User: What surface of the bacterial recombination protein RecR does this minibinder cover?

Target: MCVVENVQDVLAIENTQQYNGLYHVLGGIISPIDGIGPNDLEIESLVERVKTGEVKEVILALASTMEGDTTNFYISRKLKGVDVKLTVIARGISVGDELEYTDEVTLGRSILNRTIIEG

Starting binder: DAELRRLYNNLRRLYYKLLRTEGYSEAEIQRNLSFFDFFRESMEDANEAEKRTLRHLLRYHAADIREAIAEAEEDVRRGGHHHRRRRHHHHQ

Predicted structure:
Amino acid sequence: MCVVENVQDVLAIENTQQYNGLYHVLGGIISPIDGIGPNDLEIESLVERVKTGEVKEVILALASTMEGDTTNFYISRKLKGVDVKLTVIARGISVGDELEYTDEVTLGRSILNRTIIEG
Amino acid sequence: DAELRRLYNNLRRLYYKLLRTEGYSEAEIQRNLSFFDFFRESMEDANEAEKRTLRHLLRYHAADIREAIAEAEEDVRRGGHHHRRRRHHHHQ
């Protein structure tokens, strides 16, 4: 399942022809300045869909902004303890070491997928 | 965690001040304050990695809101020429 901010994101990902799964559209992003909180978004419905047990992976495909990071954090906490793989579509770079943004599932995968730097 | 609670309290205070400065009614302010419940709830049972993330997010949003307050106050001090629009709910 791929989590996106709006329907335009669905079309963009569909156009890559690289993804053949379901989508969950939040309808926005958490923004204090704009007065948009988690209750204004389709986050509780996302959690309910995941808890049915049919969802094996949740891919967060939100903007790489602090608002996106805030939204990712909120979703990761709502899915804490749920048996689902949580991943983020952002950056090909793990370096910069923002481990505090990473939930336990995603962090564990990053350690397992570590690479050796040749020198 | 005293630092995390202090950061949260500061952010909530700044947000209230911003909305008051922009002329929001008390009812509108109370509606928007529910937005902060998720920060408070997260703090109550966050692990150490989550607490570090929260500190980062709380500091970022506080700085962002502080800048917005400064802009709103500058508009008022300059005689309100940019602040002429009525802050009323449009008749929808």

Expert: It covers two neighboring patches of RecR: a stretch rich in glycine and proline from Ile30 to Asp40, and a largely helical face from Met66 to Lys80. The binder's second and third helices make most of the contacts. All structures and binding outcomes here are computer predictions rather than measurements. Each mutant is compared with the parent sequence, meaning the best design so far.

User: What happens with binder Asn47 to Glu and His61 to Val?

Expert: Asn47, in a loop, grazes target Lys80, while His61, in helix 3, rests on target Pro32 and hydrogen-bonds to Thr70. The pair is predicted to be damaging. Glu47 stays peripheral and Val61 meets target Met66 instead, so the lost hydrogen bond is a plausible cause.

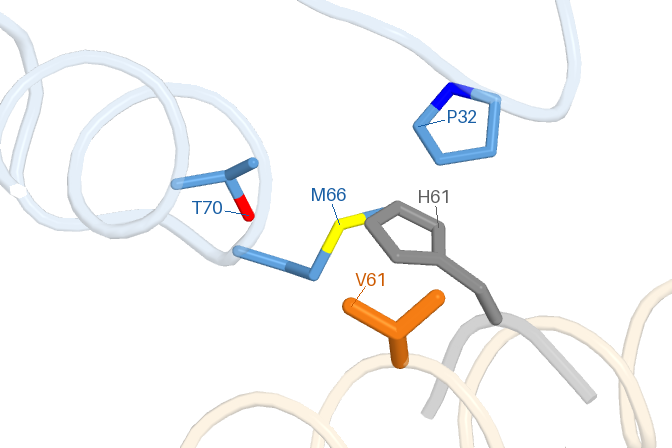
His61 to Val near target Pro32, Met66 and Thr70, with the old side chain gray, the new one orange and target residues blue. Here and below, any dashes link polar atoms that lie close in one sampled model; only those that persist from model to model count as bonds in the text.

User: And Thr53 to Lys with His56 to Arg?

Expert: In helix 3, Thr53 lies against target Phe73 and His56 just reaches Met66. This mutant is predicted to bind more tightly and becomes the parent sequence. Lys53 keeps the contact, Arg56 settles against target Met66, and binder Tyr60 gains a hydrogen bond to target Glu67. Arginine's reach may help, though neither edit is tested alone.

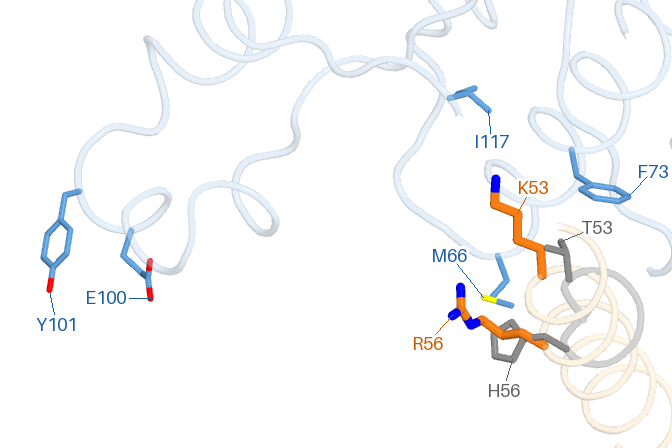
Thr53 to Lys and His56 to Arg, with target Met66 and Phe73.

User: Asp45 to Asn with Ala68 to Leu?

Expert: Asp45, in helix 2, forms a salt bridge with target Arg77; Ala68, in helix 3, skims target Ile33. Binding is predicted to be much weaker. Asn45 loses the bridge, Leu68 presses on Ile33, and the binder shifts, parting its Tyr60 from target Glu67. Lost charge or added bulk could be responsible.

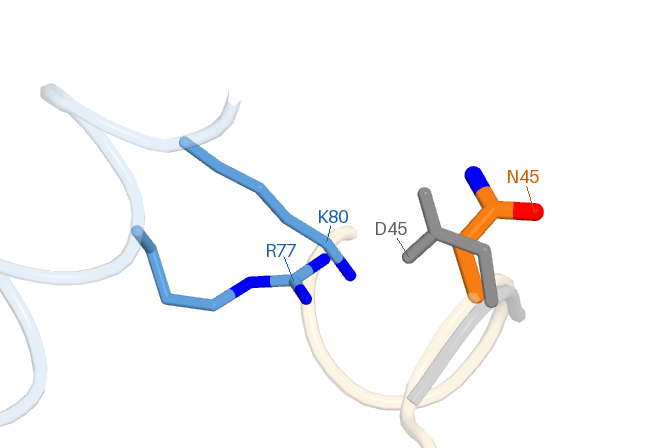
Asp45 to Asn beside target Arg77 and Lys80.

User: What about Phe35 to Lys?

Expert: Phe35, in helix 2, lies against target Ile30 and Pro38. The edit is predicted to be highly advantageous and joins the parent sequence. Lys35 forms a salt bridge with target Asp40, hydrogen-bonds to the Gly35 backbone and touches Gly37. The binder shifts, bringing its Phe36 onto target Ser31, Pro32 and Ile36. An amine probably suits this acid and exposed backbone better than a ring does.

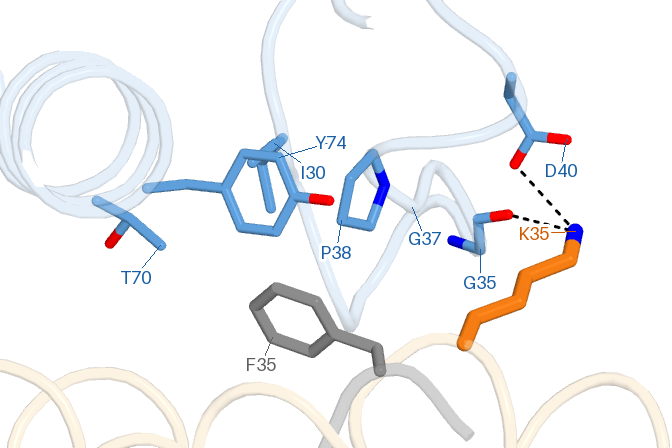
Phe35 to Lys among target Ile30, Gly35, Gly37, Pro38 and Asp40.

User: Glu50 to Ser with Ala68 to Met?

Expert: Glu50, in helix 3, touches target Phe73 and pairs with Arg77 and Lys80; Ala68 now sits against target Ile33. This mutant is predicted to bind far more weakly. Ser50 loses both salt bridges, a likely cost, while Met68 stays on Ile33, where its size may also matter.

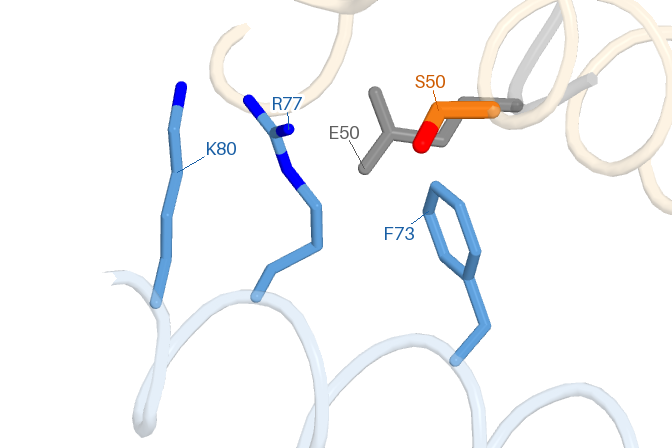
Glu50 to Ser beside target Phe73, Arg77 and Lys80.

User: Phe36 to Trp with Asp64 to Thr?

Expert: Phe36 covers target Ser31, Pro32, Ile36 and Gly37; Asp64 touches target Ile33, near the similarly charged Glu67. The edits are predicted to be tolerated, with no gain to carry forward. Trp36 keeps most contacts and Thr64 removes the repulsion, but binder Tyr15 loses its hydrogen bond to target Pro32. Small effects may cancel.

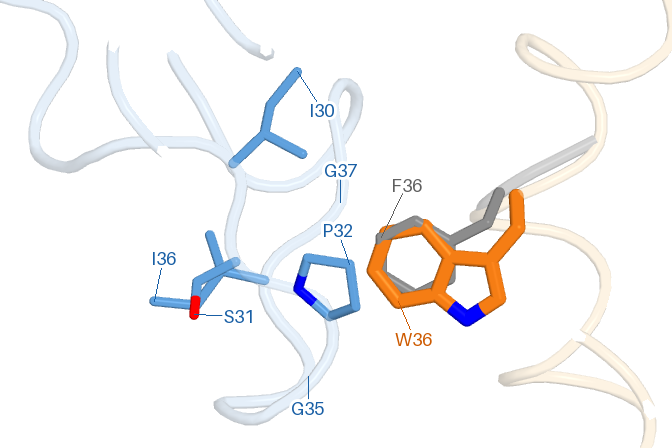
Phe36 to Trp near target Ser31, Pro32, Ile36 and Gly37.

User: How does Leu57 to Gln fare?

Expert: Leu57, in helix 3, nestles against target Asp69, Thr70 and Phe73. The edit is predicted to be severely damaging. No reliable bound arrangement emerges, so the new contacts are unknown. A polar amide is probably costly to bury where leucine fits.

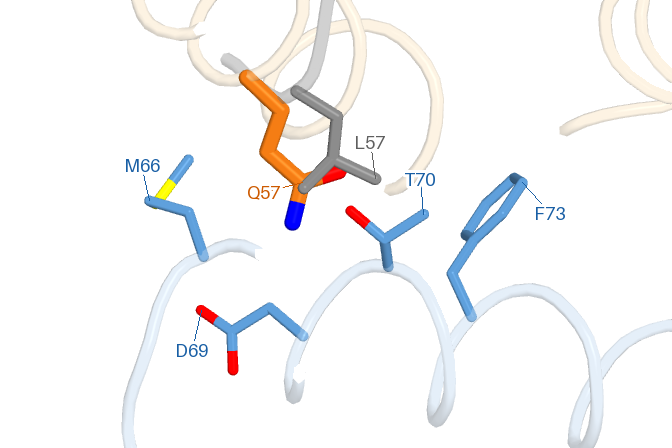
Leu57 to Gln, overlaid on the parent's pose, with target Asp69, Thr70 and Phe73.

User: Phe36 to Val with His61 to Val?

Expert: Both original residues touch target Pro32, and His61 also hydrogen-bonds to target Thr70. Weaker binding is predicted. Val36 retains only Pro32, Val61 moves to target Met66, and the shifted binder loses salt bridges to target Arg77 and Asp69. Both mutants carrying Val61 fall behind, which casts suspicion on it without isolating it.

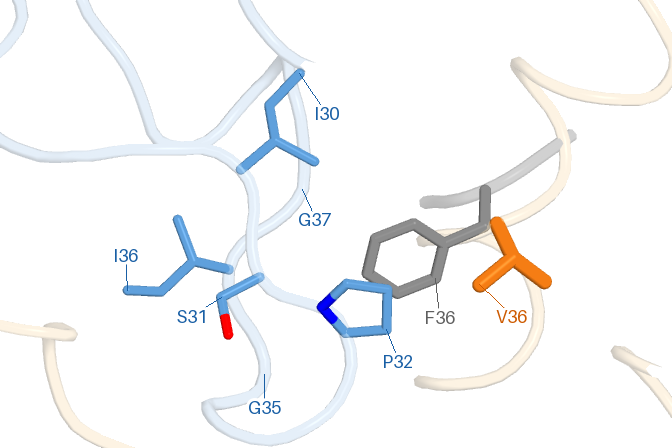
Phe36 to Val near target Ser31, Pro32 and Ile36.

User: Lys35 to His?

Expert: Lys35 engages target Gly35, Gly37 and Asp40. Histidine is predicted to be damaging. It touches both glycines but makes neither the salt bridge nor the backbone hydrogen bond, and binder Phe36 loses much of its packing. It is probably too short and too weakly charged.

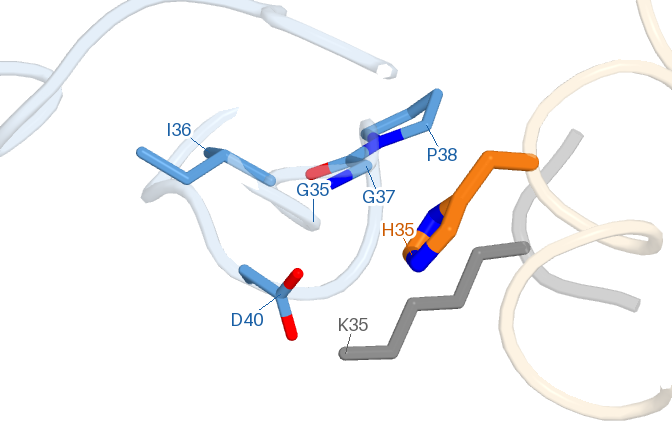
Lys35 to His beside target Gly35, Gly37 and Asp40.

User: Phe38 to Trp with Asp45 to Gln?

Expert: Phe38, in helix 2, contacts target Ile30, Pro38 and Tyr74, and Asp45 pairs with target Arg77. Predicted binding is about unchanged. Gln45 gives up the bridge, but Trp38 also reaches target Thr70 and Phe73, and backbone hydrogen bonds form with Arg77, perhaps compensating.

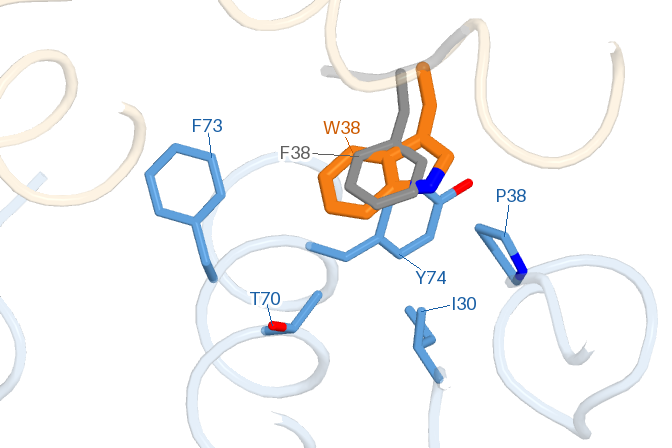
Phe38 to Trp among target Ile30, Pro38, Thr70, Phe73 and Tyr74.

User: Asn32 to His with Arg56 to Lys?

Expert: Asn32, in helix 2, brushes target Gly35; Arg56 lies on target Met66 and now pairs with Asp69. This combination is predicted to be tolerated. His32 remains marginal, and Lys56 keeps the packing without the salt bridge, suggesting that this bridge adds little.

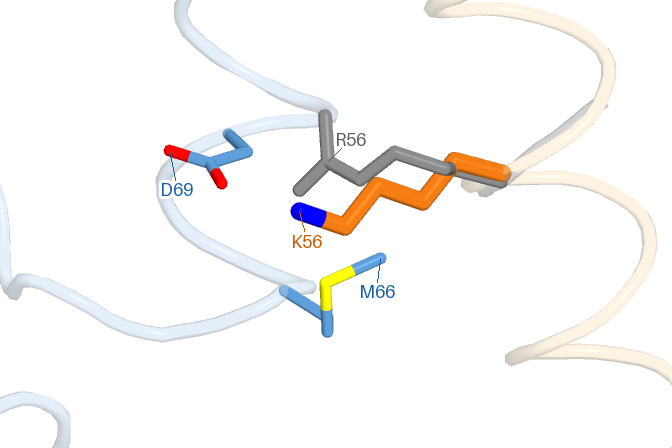
Arg56 to Lys beside target Met66 and Asp69.

User: What about Lys35 to Arg with Asp45 to Thr?

Expert: The original residues form salt bridges with target Asp40 and Arg77, respectively. The mutant is predicted to bind more weakly. Arg35 keeps its bridge and backbone hydrogen bond but leaves target Gly37, Thr45 offers Arg77 only a hydrogen bond, and binder Tyr15 loses its own hydrogen bond. Either edit could explain the decline.

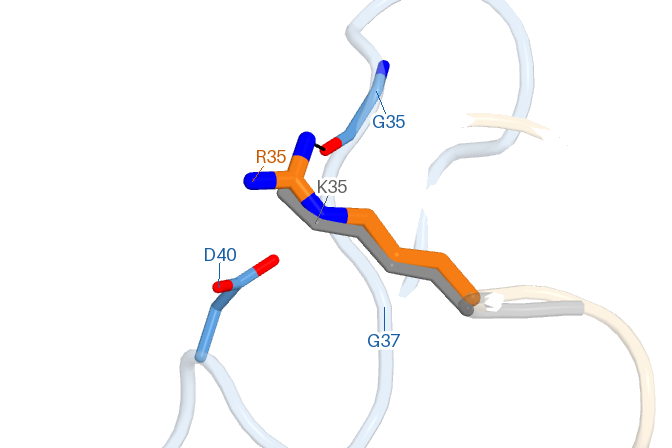
Lys35 to Arg with target Gly35, Gly37 and Asp40.

User: Phe36 to Leu?

Expert: Phe36 spreads over the target loop around Pro32. Leucine is predicted to be tolerated, and the parent sequence stays. It touches only Pro32, while binder Phe38 and Ile65 pick up target Thr70 and Ile33, respectively. An aromatic ring seems dispensable here.

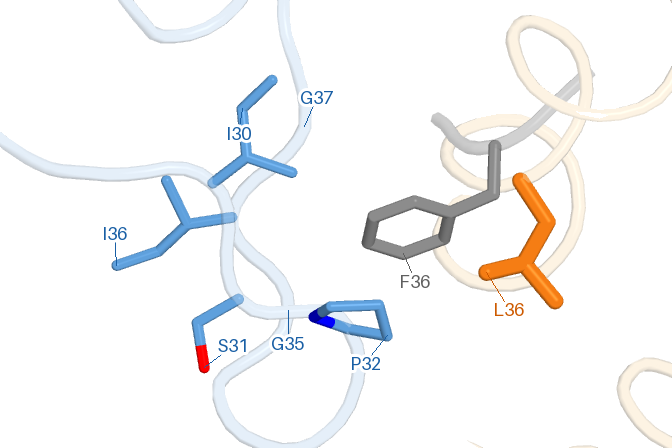
Phe36 to Leu near target Ser31, Pro32, Ile36 and Gly37.

User: Leu57 to Ser with Tyr60 to Trp?

Expert: Leu57 sits against target Asp69, Thr70 and Phe73; Tyr60 touches target Met66 and hydrogen-bonds to Glu67. Far weaker binding is predicted. Ser57 trades its packing for a hydrogen bond to Thr70, while Trp60 keeps its packing but loses its hydrogen bond. Given the glutamine result, losing leucine's nonpolar bulk is the likelier cause.

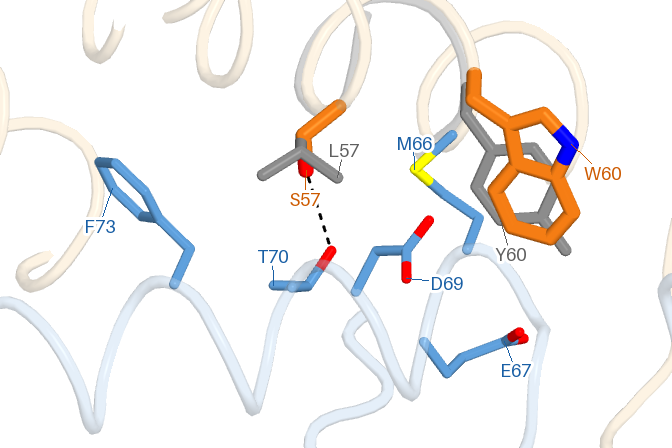
Leu57 to Ser and Tyr60 to Trp, with target Met66, Glu67, Thr70 and Phe73.

User: Lys35 to Asn with Asp45 to His?

Expert: Lys35 pairs with target Asp40, and Asp45 with target Arg77. Together the edits are predicted to be damaging. Asn35 still hydrogen-bonds to target Gly35, but both salt bridges vanish and binder Phe36 loses contacts. Neutral hydrogen bonds apparently do not make up the difference.

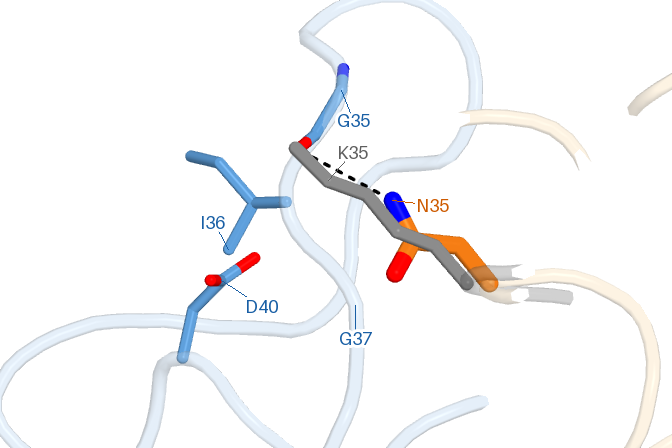
Lys35 to Asn near target Gly35, Gly37 and Asp40, with the parent overlaid on the new pose.

User: Phe36 to Leu with Glu50 to Leu?

Expert: Phe36 covers the target's Pro32 loop, and Glu50 bridges to target Arg77 and Lys80. This mutant is predicted to bind more weakly. Leu36 touches Pro32, and Leu50 lies against target Phe73 and Arg77 with no salt bridges. Since Leu36 alone is tolerated, the missing acid probably accounts for it.

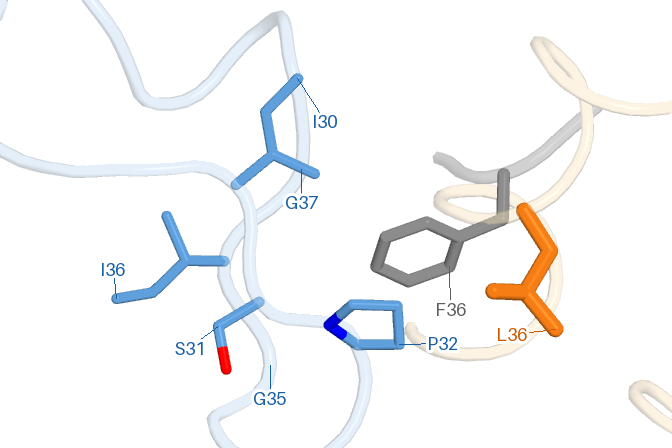
Phe36 to Leu with target Ser31, Pro32 and Ile36.

User: Tyr15 to Phe with Asp64 to Lys?

Expert: Tyr15, in helix 1, rests on target Pro32 and hydrogen-bonds to its backbone; Asp64 touches target Ile33 near Glu67. The pair is predicted to be neutral. Phe15 keeps only the packing, and Lys64 scarcely reaches Ile33. Neither the hydrogen bond nor the charge seems decisive, unless their effects offset.

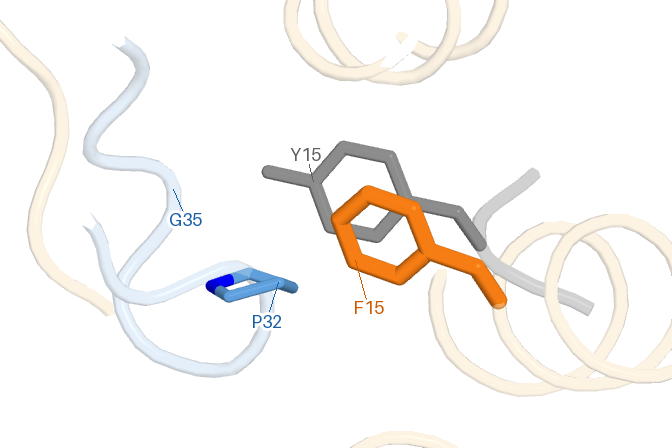
Tyr15 to Phe beside target Pro32 and Gly35.

User: Lys35 to Arg with Phe38 to Val?

Expert: Lys35 engages target Gly35, Gly37 and Asp40, while Phe38 meets target Ile30, Pro38 and Tyr74. The prediction is weaker binding. In a shifted pose, Arg35 keeps only the backbone hydrogen bond, and Val38 touches target Pro38 and Asn39. The lost bridge and the smaller hydrophobic side chain may both contribute.

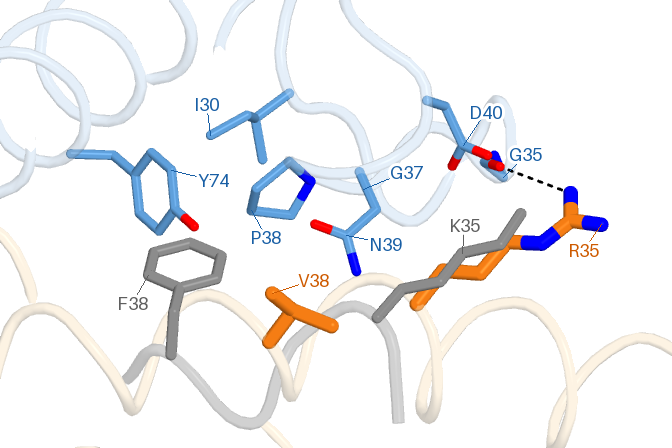
Lys35 to Arg and Phe38 to Val, with target Gly35, Pro38, Asn39, Asp40 and Tyr74.

User: Tyr15 to Leu with Lys53 to Thr?

Expert: Tyr15 touches and hydrogen-bonds to target Pro32, and Lys53 lies on target Phe73. The pair is predicted to be advantageous and becomes the parent sequence. Leu15 only grazes Pro32, while the restored Thr53 keeps Phe73. Binder Phe36 and Ile65 gain contacts with target Gly35 and Ile33, but binder Tyr60 leaves target Glu67. These contacts do not clearly explain the gain.

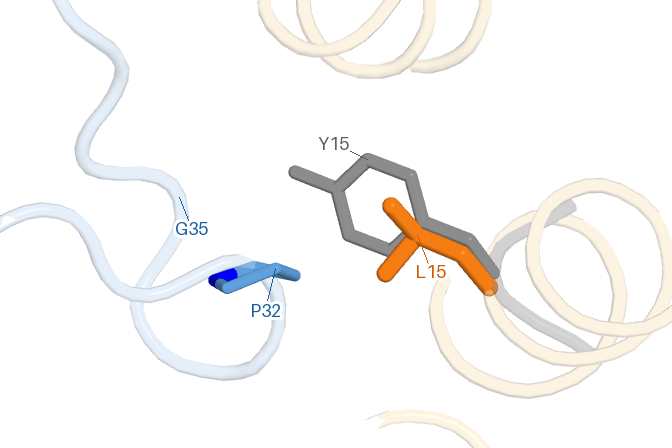
Tyr15 to Leu beside target Pro32 and Gly35.

User: Which design comes out best overall?

Expert: That last mutant, which is predicted to bind far more tightly than the start, with a confidently modelled interface. Its net edits are Tyr15 to Leu, Phe35 to Lys and His56 to Arg.

Final binder: DAELRRLYNNLRRLLYKLLRTEGYSEAEIQRNLSKFDFFRESMEDANEAEKRTLRRLLRYHAADIREAIAEAEEDVRRGGHHHRRRRHHHHQ

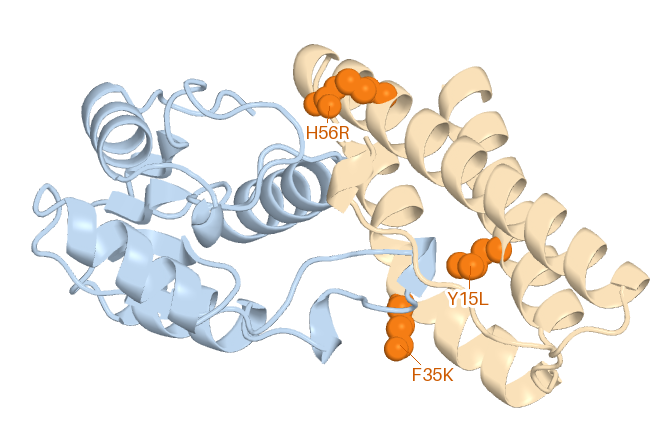
The final complex, with the target pale blue, the binder pale orange and side chains that differ from the start as orange spheres.

User: So what does this target want from a binder?

Expert: The predictions favor a nonpolar center flanked by complementary charges. In the center, binder Leu57 lies against target Thr70 and Phe73, a large aromatic at binder position 38 covers target Ile30, Pro38 and Tyr74, and a sizable hydrophobic residue at position 36 meets target Pro32. Binder His61, bonded to target Thr70, appears worth keeping.

On one flank, they favor lysine at binder position 35, reaching target Asp40 and the nearby backbone. On the other, they favor binder Glu50 facing target Arg77 and Lys80, with weaker evidence for Asp45. Binder positions 15, 32, 53, 56 and 64 seem more forgiving.

The predictions argue against a polar residue at binder position 57, replacing Lys35 or removing the charge of Glu50. Less certainly, since these edits never appear alone, they disfavor valine at 38 or 61 and a bulky side chain in place of Ala68.